# Reading a Helical Binder Against a MoaD/ThiS Family Protein

The target is a MoaD/ThiS family protein from Chloroflexota, and the binder is a small helical protein of 88 residues. Every structure and every binding outcome described here is a computed prediction; nothing has been measured at the bench.

Target sequence: MAIIVILPNALRPHAAYNERVFLEAATAEEAVTKLLARYPALETRLPSNLDSPPHGVALYRNGKDLRTLQGLATPLQNDDRLSIIVPEGDL

Starting binder sequence: SKARSRQITRQQVRVGKNYDKALKKARKAGDKELIKLINKVESKINSYLEKLRAGDISKAEKKELKKLIKAFAKGDDKLKKEIRKVLN

Folding the sequences together gives this model.
Amino acid sequence: MAIIVILPNALRPHAAYNERVFLEAATAEEAVTKLLARYPALETRLPSNLDSPPHGVALYRNGKDLRTLQGLATPLQNDDRLSIIVPEGDL
Amino acid sequence: SKARSRQITRQQVRVGKNYDKALKKARKAGDKELIKLINKVESKINSYLEKLRAGDISKAEKKELKKLIKAFAKGDDKLKKEIRKVLN
Repeated sequence: MAIIVILPNALRPHAAYNERVFLEAATAEEAVTKLLARYPALETRLPSNLDSPPHGVALYRNGKDLRTLQGLATPLQNDDRLSIIVPEGDL
Repeated sequence: SKARSRQITRQQVRVGKNYDKALKKARKAGDKELIKLINKVESKINSYLEKLRAGDISKAEKKELKKLIKAFAKGDDKLKKEIRKVLN
């Protein structure tokens, strides 16, 4: 499945300044695995577990939080947008 | 159009596969200079493909885009020289 990963501004310096990363993946887990293999500097900034995401980082498929779907096992279809959301914390 | 945009997305996925192959080779060789060049080329390719999606790409940029895509597709021992030739 040809999918598009959307990176927030905060993560782009660690992904060669790309807003969009284009991957072939069948599940959200495969997409995250391939993203980290391409850009290892993202490893400390992405959740390894959606149940307790570090610093509130969340993953969305086409605008829906993966936690309301099948988590990292969520299947992907062609042209799906997998968005990484880094919430603004309290200041 | 949507059909054109999907074709460009498919091309960007194909470029990403070639980028992954080139990056894996460069990391295995410990070639930090080549890794930087690969990242620059990938960034340029994606920028040009977005211009192509928007209909804003010039003839010169389209020609350079084809050269950059070709450099990634080779994946031989001459990859570093090909990337430098295209960047210069």

Two binder helices do the work. Helix 1 lies along the target's strands and reaches its helix. Near the middle of helix 1, V13 rests against target residues A2, F22, L23 and E24, with Q12 on F22 and T9 on I4. Charged pairs surround this mostly nonpolar patch: binder R6 with target D79, K17 with E24, and D20 with R38. Further along, R27 hydrogen-bonds to the backbone of A37 and R38 and lies against P40, while Y19 and L23 also touch R38. The backbone of G16 hydrogen-bonds to R38 as well.

Helix 2 adds a second edge. There N39 touches target A16, E42 hydrogen-bonds to N18, and E50 forms a salt bridge with R20. One feature looks awkward: binder R53 sits near R20, and both are positive.

Each round changes the best design so far, called the reference. Try to guess each outcome from the heading before reading on.

## Round 1: V13→R

The binder bearing V13→R is predicted to engage the target far less tightly than the reference does, so the reference stays as it is. V13 sits in helix 1, where its small nonpolar side chain contacts target A2, F22, L23 and E24. With arginine there, the model finds no placement it trusts, so there are no new contacts to interpret. A likely reason is size: arginine is much longer than valine, and this spot is already closely lined by target residues.

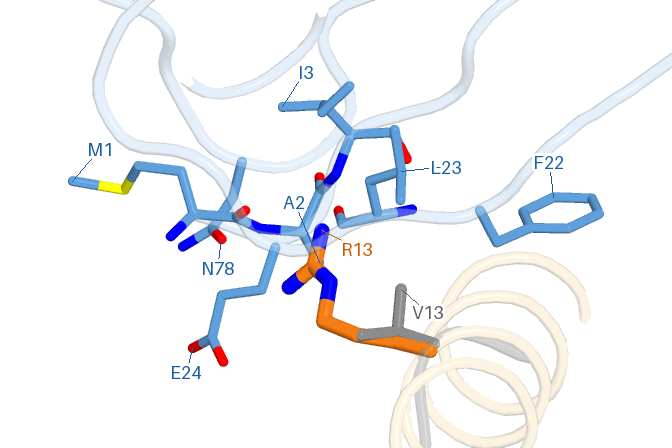
V13→R laid onto the earlier design's pose, with the old side chain gray, the new one orange and target residues M1, A2, I3, F22, L23, E24 and N78 blue. Dashes in these pictures mark polar contacts in a single prediction; the text counts only contacts that most of the models share.

## Round 2: Q12→F/Y19→D

For the binder carrying Q12→F/Y19→D, the predicted association with the target is strongly disfavored relative to the reference, which is kept. Both positions are in helix 1. Q12 touches target F22, and Y19 lies against R38 and Y39. After the double swap the predicted pose is too uncertain to read. Aspartate lacks tyrosine's aromatic ring, which may cost contact with R38 and Y39, but the two swaps arrive together and neither can be singled out.

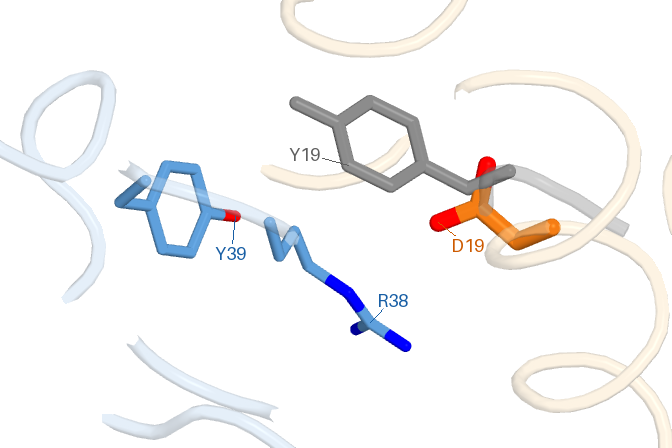
Y19→D beside target residues R38 and Y39.

## Round 3: R27→Y

With R27→Y applied, binding to the target is presumably much reduced, and the reference carries on unchanged. In helix 1, R27 hydrogen-bonds through its side chain to the backbone of target A37 and R38, and it also covers P40. The tyrosine version gives no dependable pose. Tyrosine is aromatic, but it has only one hydroxyl group and no positive charge, so it probably cannot replace everything arginine does here.

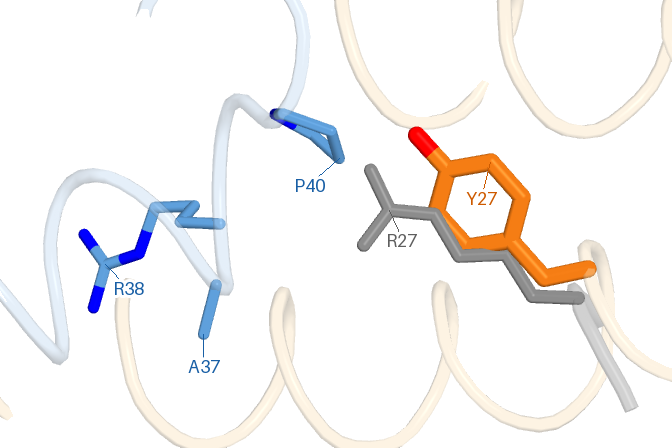
R27→Y beside target residues A37, R38 and P40.

## Round 4: E50→Y

Next comes the binder carrying E50→Y, which by prediction underperforms the reference by a wide margin in binding the target. The reference is retained. E50 belongs to helix 2, and its negative side chain forms a salt bridge with target R20. Tyrosine is neutral, so that charge pairing is no longer possible, which plausibly contributes to the drop. The model offers no reliable view of where the new ring goes.

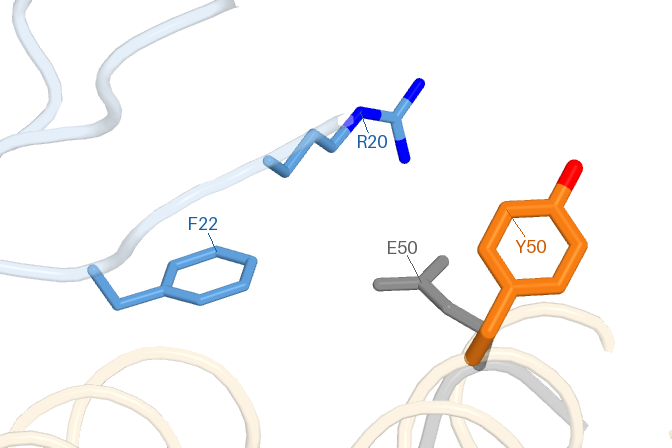
E50→Y laid onto the earlier design's pose, beside target residues R20 and F22.

## Round 5: D20→T

The binder bearing D20→T is expected to engage the target far less tightly than the reference does, and the swap is not carried forward. D20, in helix 1, pairs its negative charge with the positive charge of target R38. Threonine is polar but uncharged, so the likeliest cost is that salt bridge. With no trustworthy pose for the variant, any replacement contact stays unknown.

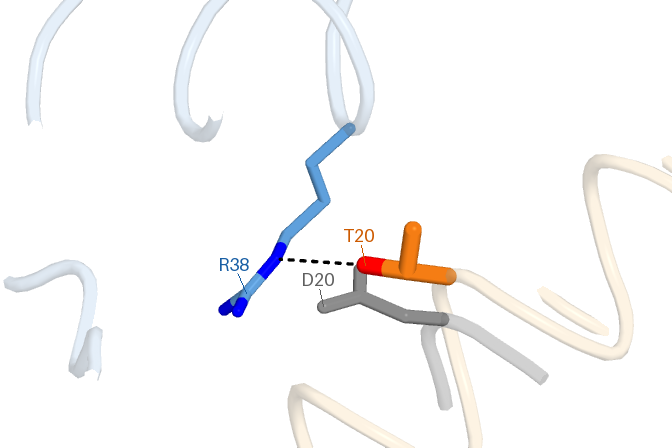
D20→T beside target residue R38.

## Round 6: V13→L/R53→M

For the binder carrying V13→L/R53→M, the modelled association with the target is heavily disfavored relative to the reference, which holds its place. The first swap returns to the helix 1 position touching A2, F22, L23 and E24. The second, in helix 2, removes the positive charge that sits near target R20. Relieving that repulsion might sound helpful, yet the pair as a whole yields no settled pose. Leucine is nonpolar like valine but larger, so size may again matter at position 13. Because R53→M came along, this round cannot prove it.

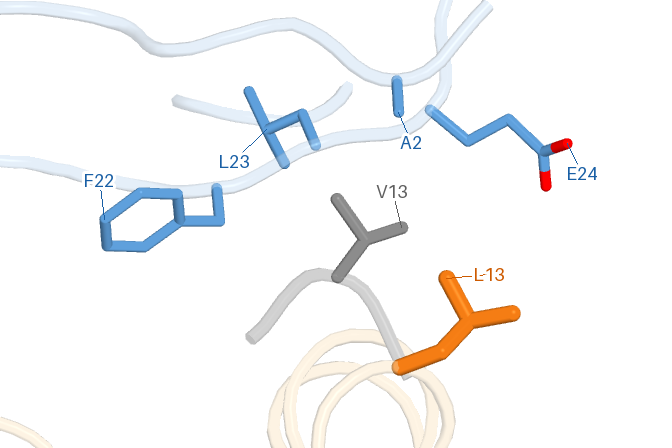
V13→L laid onto the earlier design's pose, beside target residues A2, F22, L23 and E24.

## Round 7: N39→Q

With N39→Q applied, binding to the target is presumably enhanced, by a clear margin, and the swap joins the reference. Position 39 is in helix 2, against target A16. Glutamine keeps asparagine's amide group on a slightly longer side chain, and it still touches A16. Elsewhere, R27 loses its hydrogen bond to the backbone of R38. The listed contacts therefore do not explain the gain: one is kept, one is lost, and none is added.

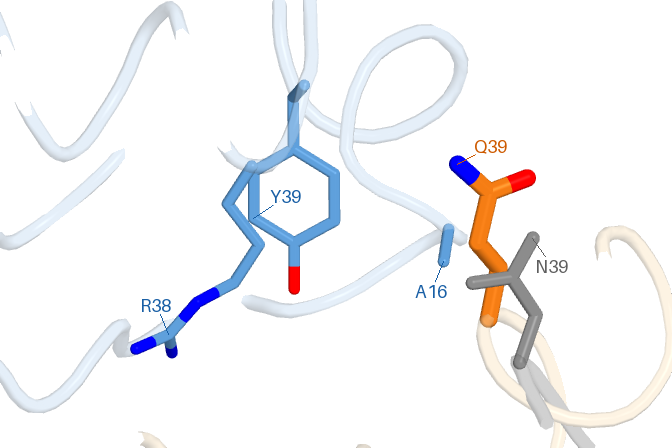
N39→Q beside target residues A16, R38 and Y39.

## Round 8: D20→Y

Now consider the binder carrying D20→Y, which is predicted to underperform the reference badly in binding the target. The reference keeps its aspartate. D20 again starts out in a salt bridge with target R38. Tyrosine is far bulkier than the threonine tried earlier, but the two share one feature: neither carries aspartate's negative charge. Losing that charge is the simplest inference that fits both swaps, although this variant too lacks a pose firm enough to inspect.

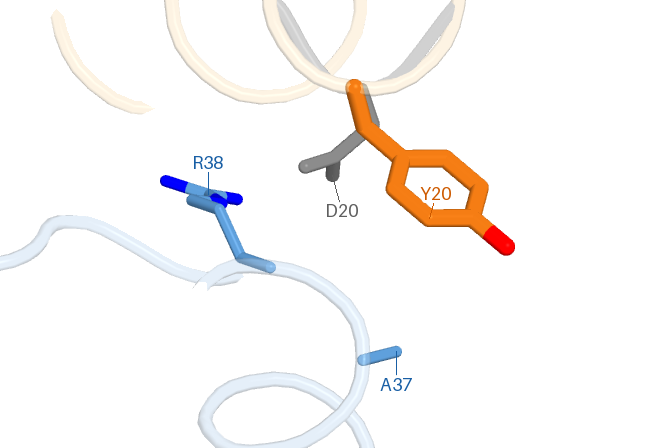
D20→Y beside target residues A37 and R38.

## Round 9: R6→E/K40→A

The binder bearing R6→E/K40→A is predicted to engage the target less tightly than the reference does, a plain loss rather than a collapse. Neither swap is kept. In helix 1, R6 lies against target D79. Glutamate still touches D79 but brings a second negative charge beside it, and repulsion between the two is a reasonable suspect. K40, in helix 2, has no steady contact with the target before or after becoming alanine. Still, the swaps were made together, so the loss cannot be assigned to R6→E with certainty.

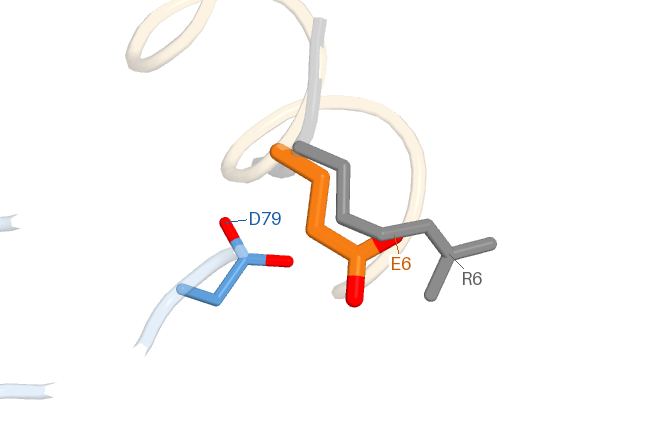
R6→E beside target residue D79.

## Round 10: E42→Y

For the binder carrying E42→Y, the computed association with the target is greatly disfavored relative to the reference, which remains in place. In the current reference, E42 of helix 2 hydrogen-bonds to target N18 and Y39 and forms a salt bridge with R38. Tyrosine can still hydrogen-bond, but it cannot supply the negative charge facing R38, a probable part of the problem. The prediction is too unsure of the new pose to show what tyrosine does instead.

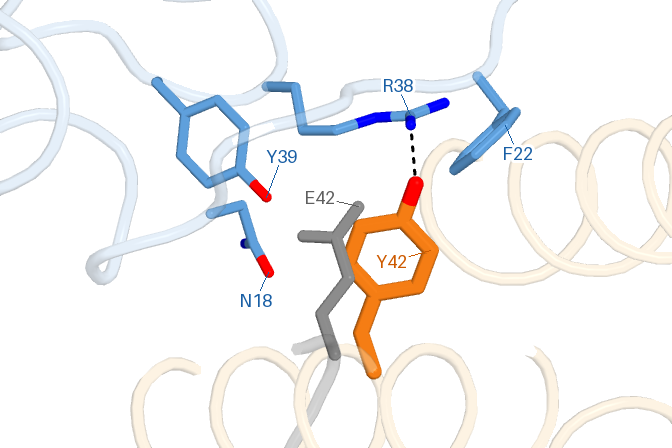
E42→Y beside target residues N18, F22, R38 and Y39.

## Round 11: G16→E/Q39→W

With G16→E/Q39→W applied, binding to the target is presumably reduced by a large amount, and the reference goes forward without either swap. G16, in helix 1, uses its backbone to hydrogen-bond to target R38. Q39, in helix 2, touches A16. Glycine has no side chain beyond a hydrogen atom, so both replacements add considerable bulk at the interface, and crowding is a fair guess. With no confident placement and two swaps at once, the blame cannot be divided.

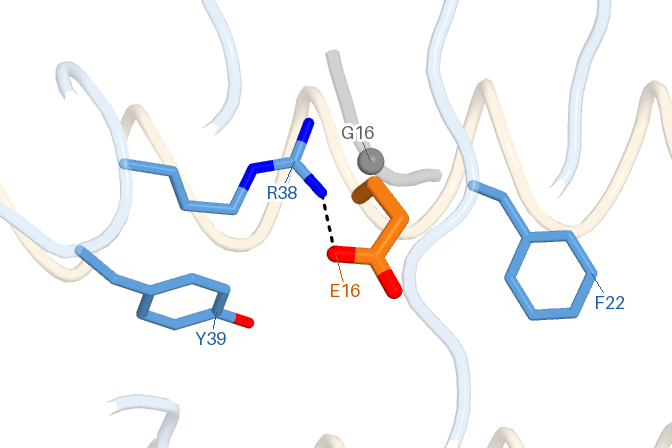
G16→E beside target residues F22, R38 and Y39.

## Round 12: K17→L

The next variant is the binder carrying K17→L, which is modelled to underperform the reference in binding the target, plainly but not drastically. The lysine stays. From helix 1, K17 lies against target E24 and forms a salt bridge with it. Leucine makes only marginal contact with E24 and has no charge to offer. Loss of the opposite-charge pairing is the likely explanation.

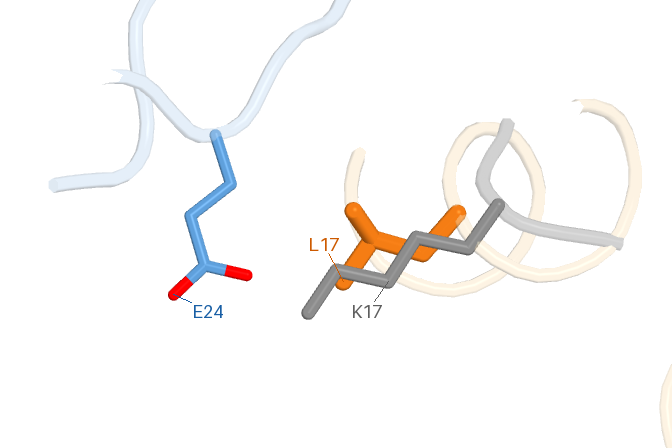
K17→L beside target residue E24.

## Round 13: A73→K

The binder bearing A73→K is predicted to engage the target more tightly than the reference does, a clear improvement, and the swap is carried forward. Position 73 is in helix 3, away from the interface, and neither alanine nor lysine there has a steady target contact. What does change is at R27, which regains its hydrogen bond to the backbone of R38. That may contribute, but the contacts do not show how a distant lysine would bring it about.

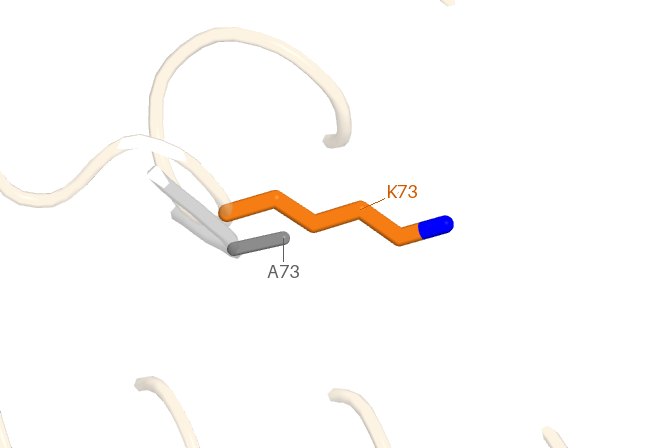
A73→K, with no target residue close enough to be drawn.

## Round 14: R14→E

For the binder carrying R14→E, the predicted association with the target is very much disfavored relative to the reference, so R14 stays. This helix 1 residue has no steady target contact, and neither does its glutamate replacement. The swap does reverse a charge, and the nearby binder residue R10 loses its contact with target N78. One lost contact seems too little to account for so large a drop, so the cause remains open.

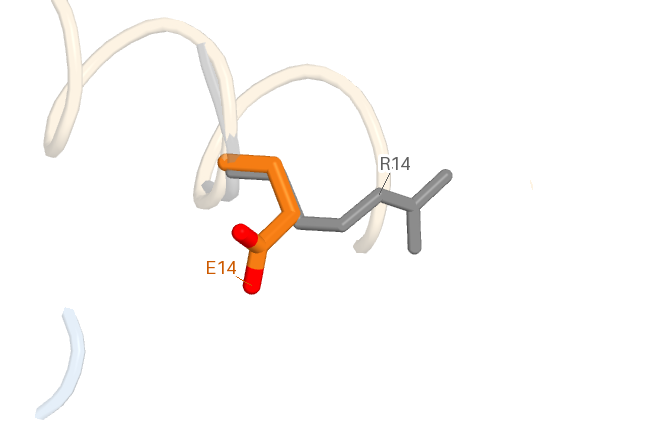
R14→E, with no target residue close enough to be drawn.

## Round 15: Q12→M/V13→F

With Q12→M/V13→F applied, binding to the target is presumably far weaker, and neither swap enters the reference. These neighbors in helix 1 face the target's strands: Q12 on F22, and V13 on A2, F22, L23 and E24. Both replacements are nonpolar, which might seem to suit the patch, yet no reliable pose emerges. Phenylalanine is larger than valine, as were the arginine and leucine tried before it, so limited room at position 13 is a consistent inference. Q12→M may share responsibility.

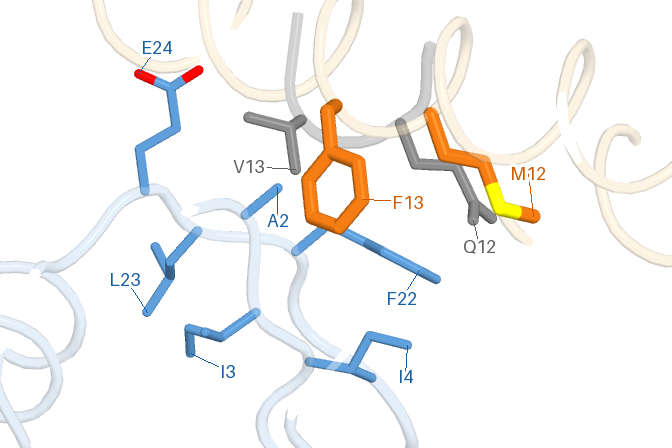
V13→F and Q12→M beside target residues A2, I3, I4, F22, L23 and E24.

## Round 16: L23→A

Here the binder carries L23→A, and it is expected to underperform the reference in binding the target by a plain margin. The leucine is retained. L23, in helix 1, makes only light contact with target R38, and the much smaller alanine makes no steady contact at all. Other binder residues shift too: N46 gains contact with F22, while T9 loses F22 and R10 loses both A2 and N78. On balance contact is lost, which probably reflects the smaller side chain.

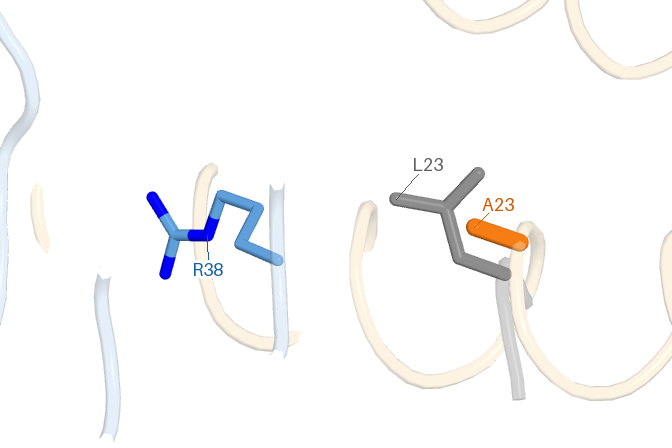
L23→A beside target residue R38.

## Round 17: A22→L

The binder bearing A22→L is predicted to engage the target far less tightly than the reference does, and the alanine stays. A22 is in helix 1 but has no steady target contact, and leucine does not gain one. The one listed change is that R27 again loses its hydrogen bond to the backbone of R38. Leucine's extra bulk may disturb the binder itself, but the contacts cannot confirm this.

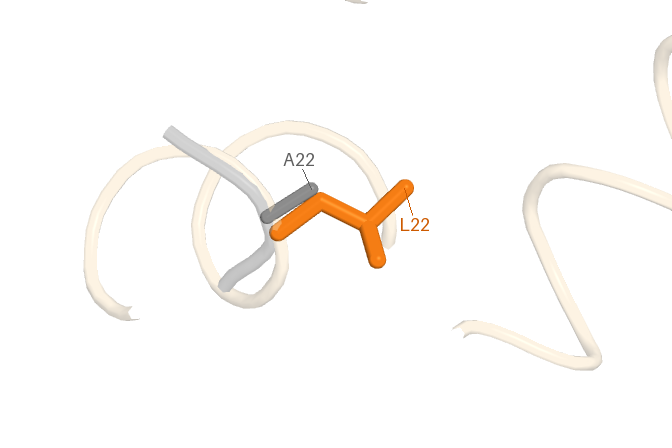
A22→L, with no target residue close enough to be drawn.

## Round 18: V15→I/F72→I

For the binder carrying V15→I/F72→I, the modelled association with the target is favored over the reference by a clear margin, and both swaps are adopted. V15 is in helix 1 and F72 in helix 3, and neither position steadily touches the target before or after. All the side chains involved are nonpolar, so the character of both sites is preserved. The contacts do not reveal the source of the gain, nor which swap matters more.

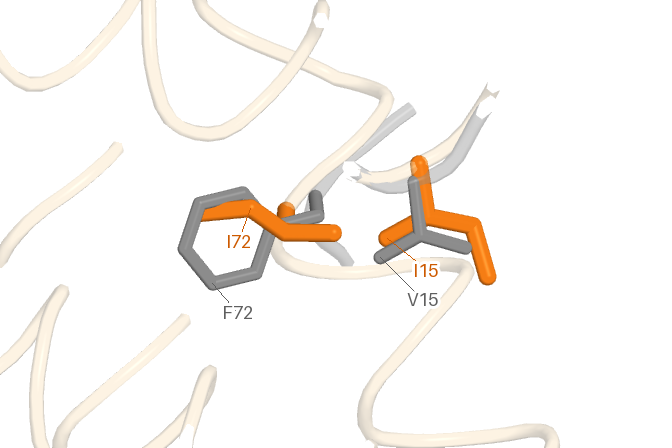
V15→I and F72→I, with no target residue close enough to be drawn.

## Round 19: K85→A

With K85→A applied, binding to the target is presumably maintained at about the same level, and the reference is left unchanged. K85 is in helix 4, without steady target contact, and alanine makes none either. Removing a positive charge here appears to matter little, in keeping with a position away from the interface.

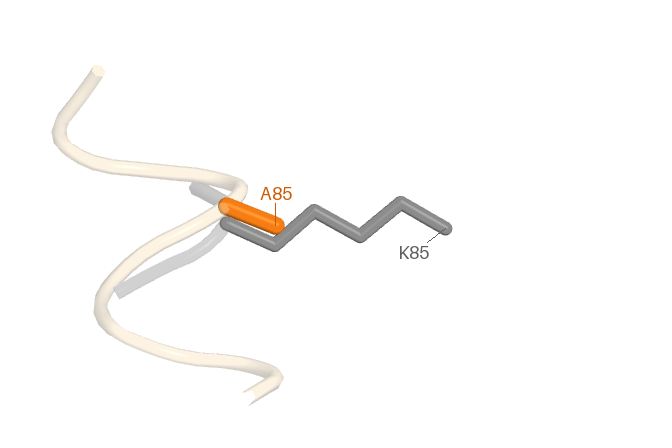
K85→A, with no target residue close enough to be drawn.

## The overall best design

The best design combines N39→Q, A73→K, V15→I and F72→I, and is predicted to bind far better than the starting binder.

Final binder sequence: SKARSRQITRQQVRIGKNYDKALKKARKAGDKELIKLIQKVESKINSYLEKLRAGDISKAEKKELKKLIKAIKKGDDKLKKEIRKVLN

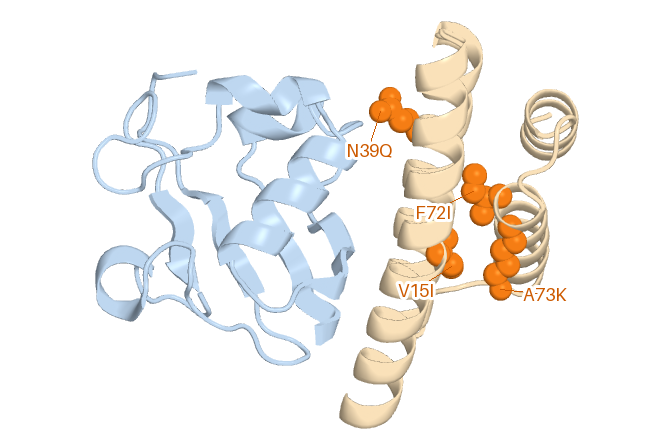
The whole final complex, with the target pale blue, the binder pale orange and the side chains that differ from the start as orange spheres.

## What this target wants from a binder

The predictions favor a compact, mostly nonpolar center on helix 1. V13 covers A2, F22, L23 and E24, and every larger side chain tried there did badly, though only arginine was tested alone. Q12 and T9 support it on F22 and I4. Q12 was changed only alongside other swaps, so its own needs are unsettled.

Around that center, they favor charges opposite to the target's. Negative side chains suit D20 and E42 near R38, and E50 facing R20. Positive ones suit K17 against E24 and, less certainly, R6 and R10 near D79. R27 is best left as arginine, holding the backbone of A37 and R38. Glycine at 16 and a modest amide at 39 are sensible choices, but the case against bulk at either rests on one combined swap.

What to avoid is replacing a paired charge with a neutral side chain, even an aromatic one, or crowding position 13. Positions off the interface deserve care too: R14→E and A22→L are predicted to be very costly, while A73→K and the V15→I/F72→I pair are predicted to help, for reasons the contacts do not show.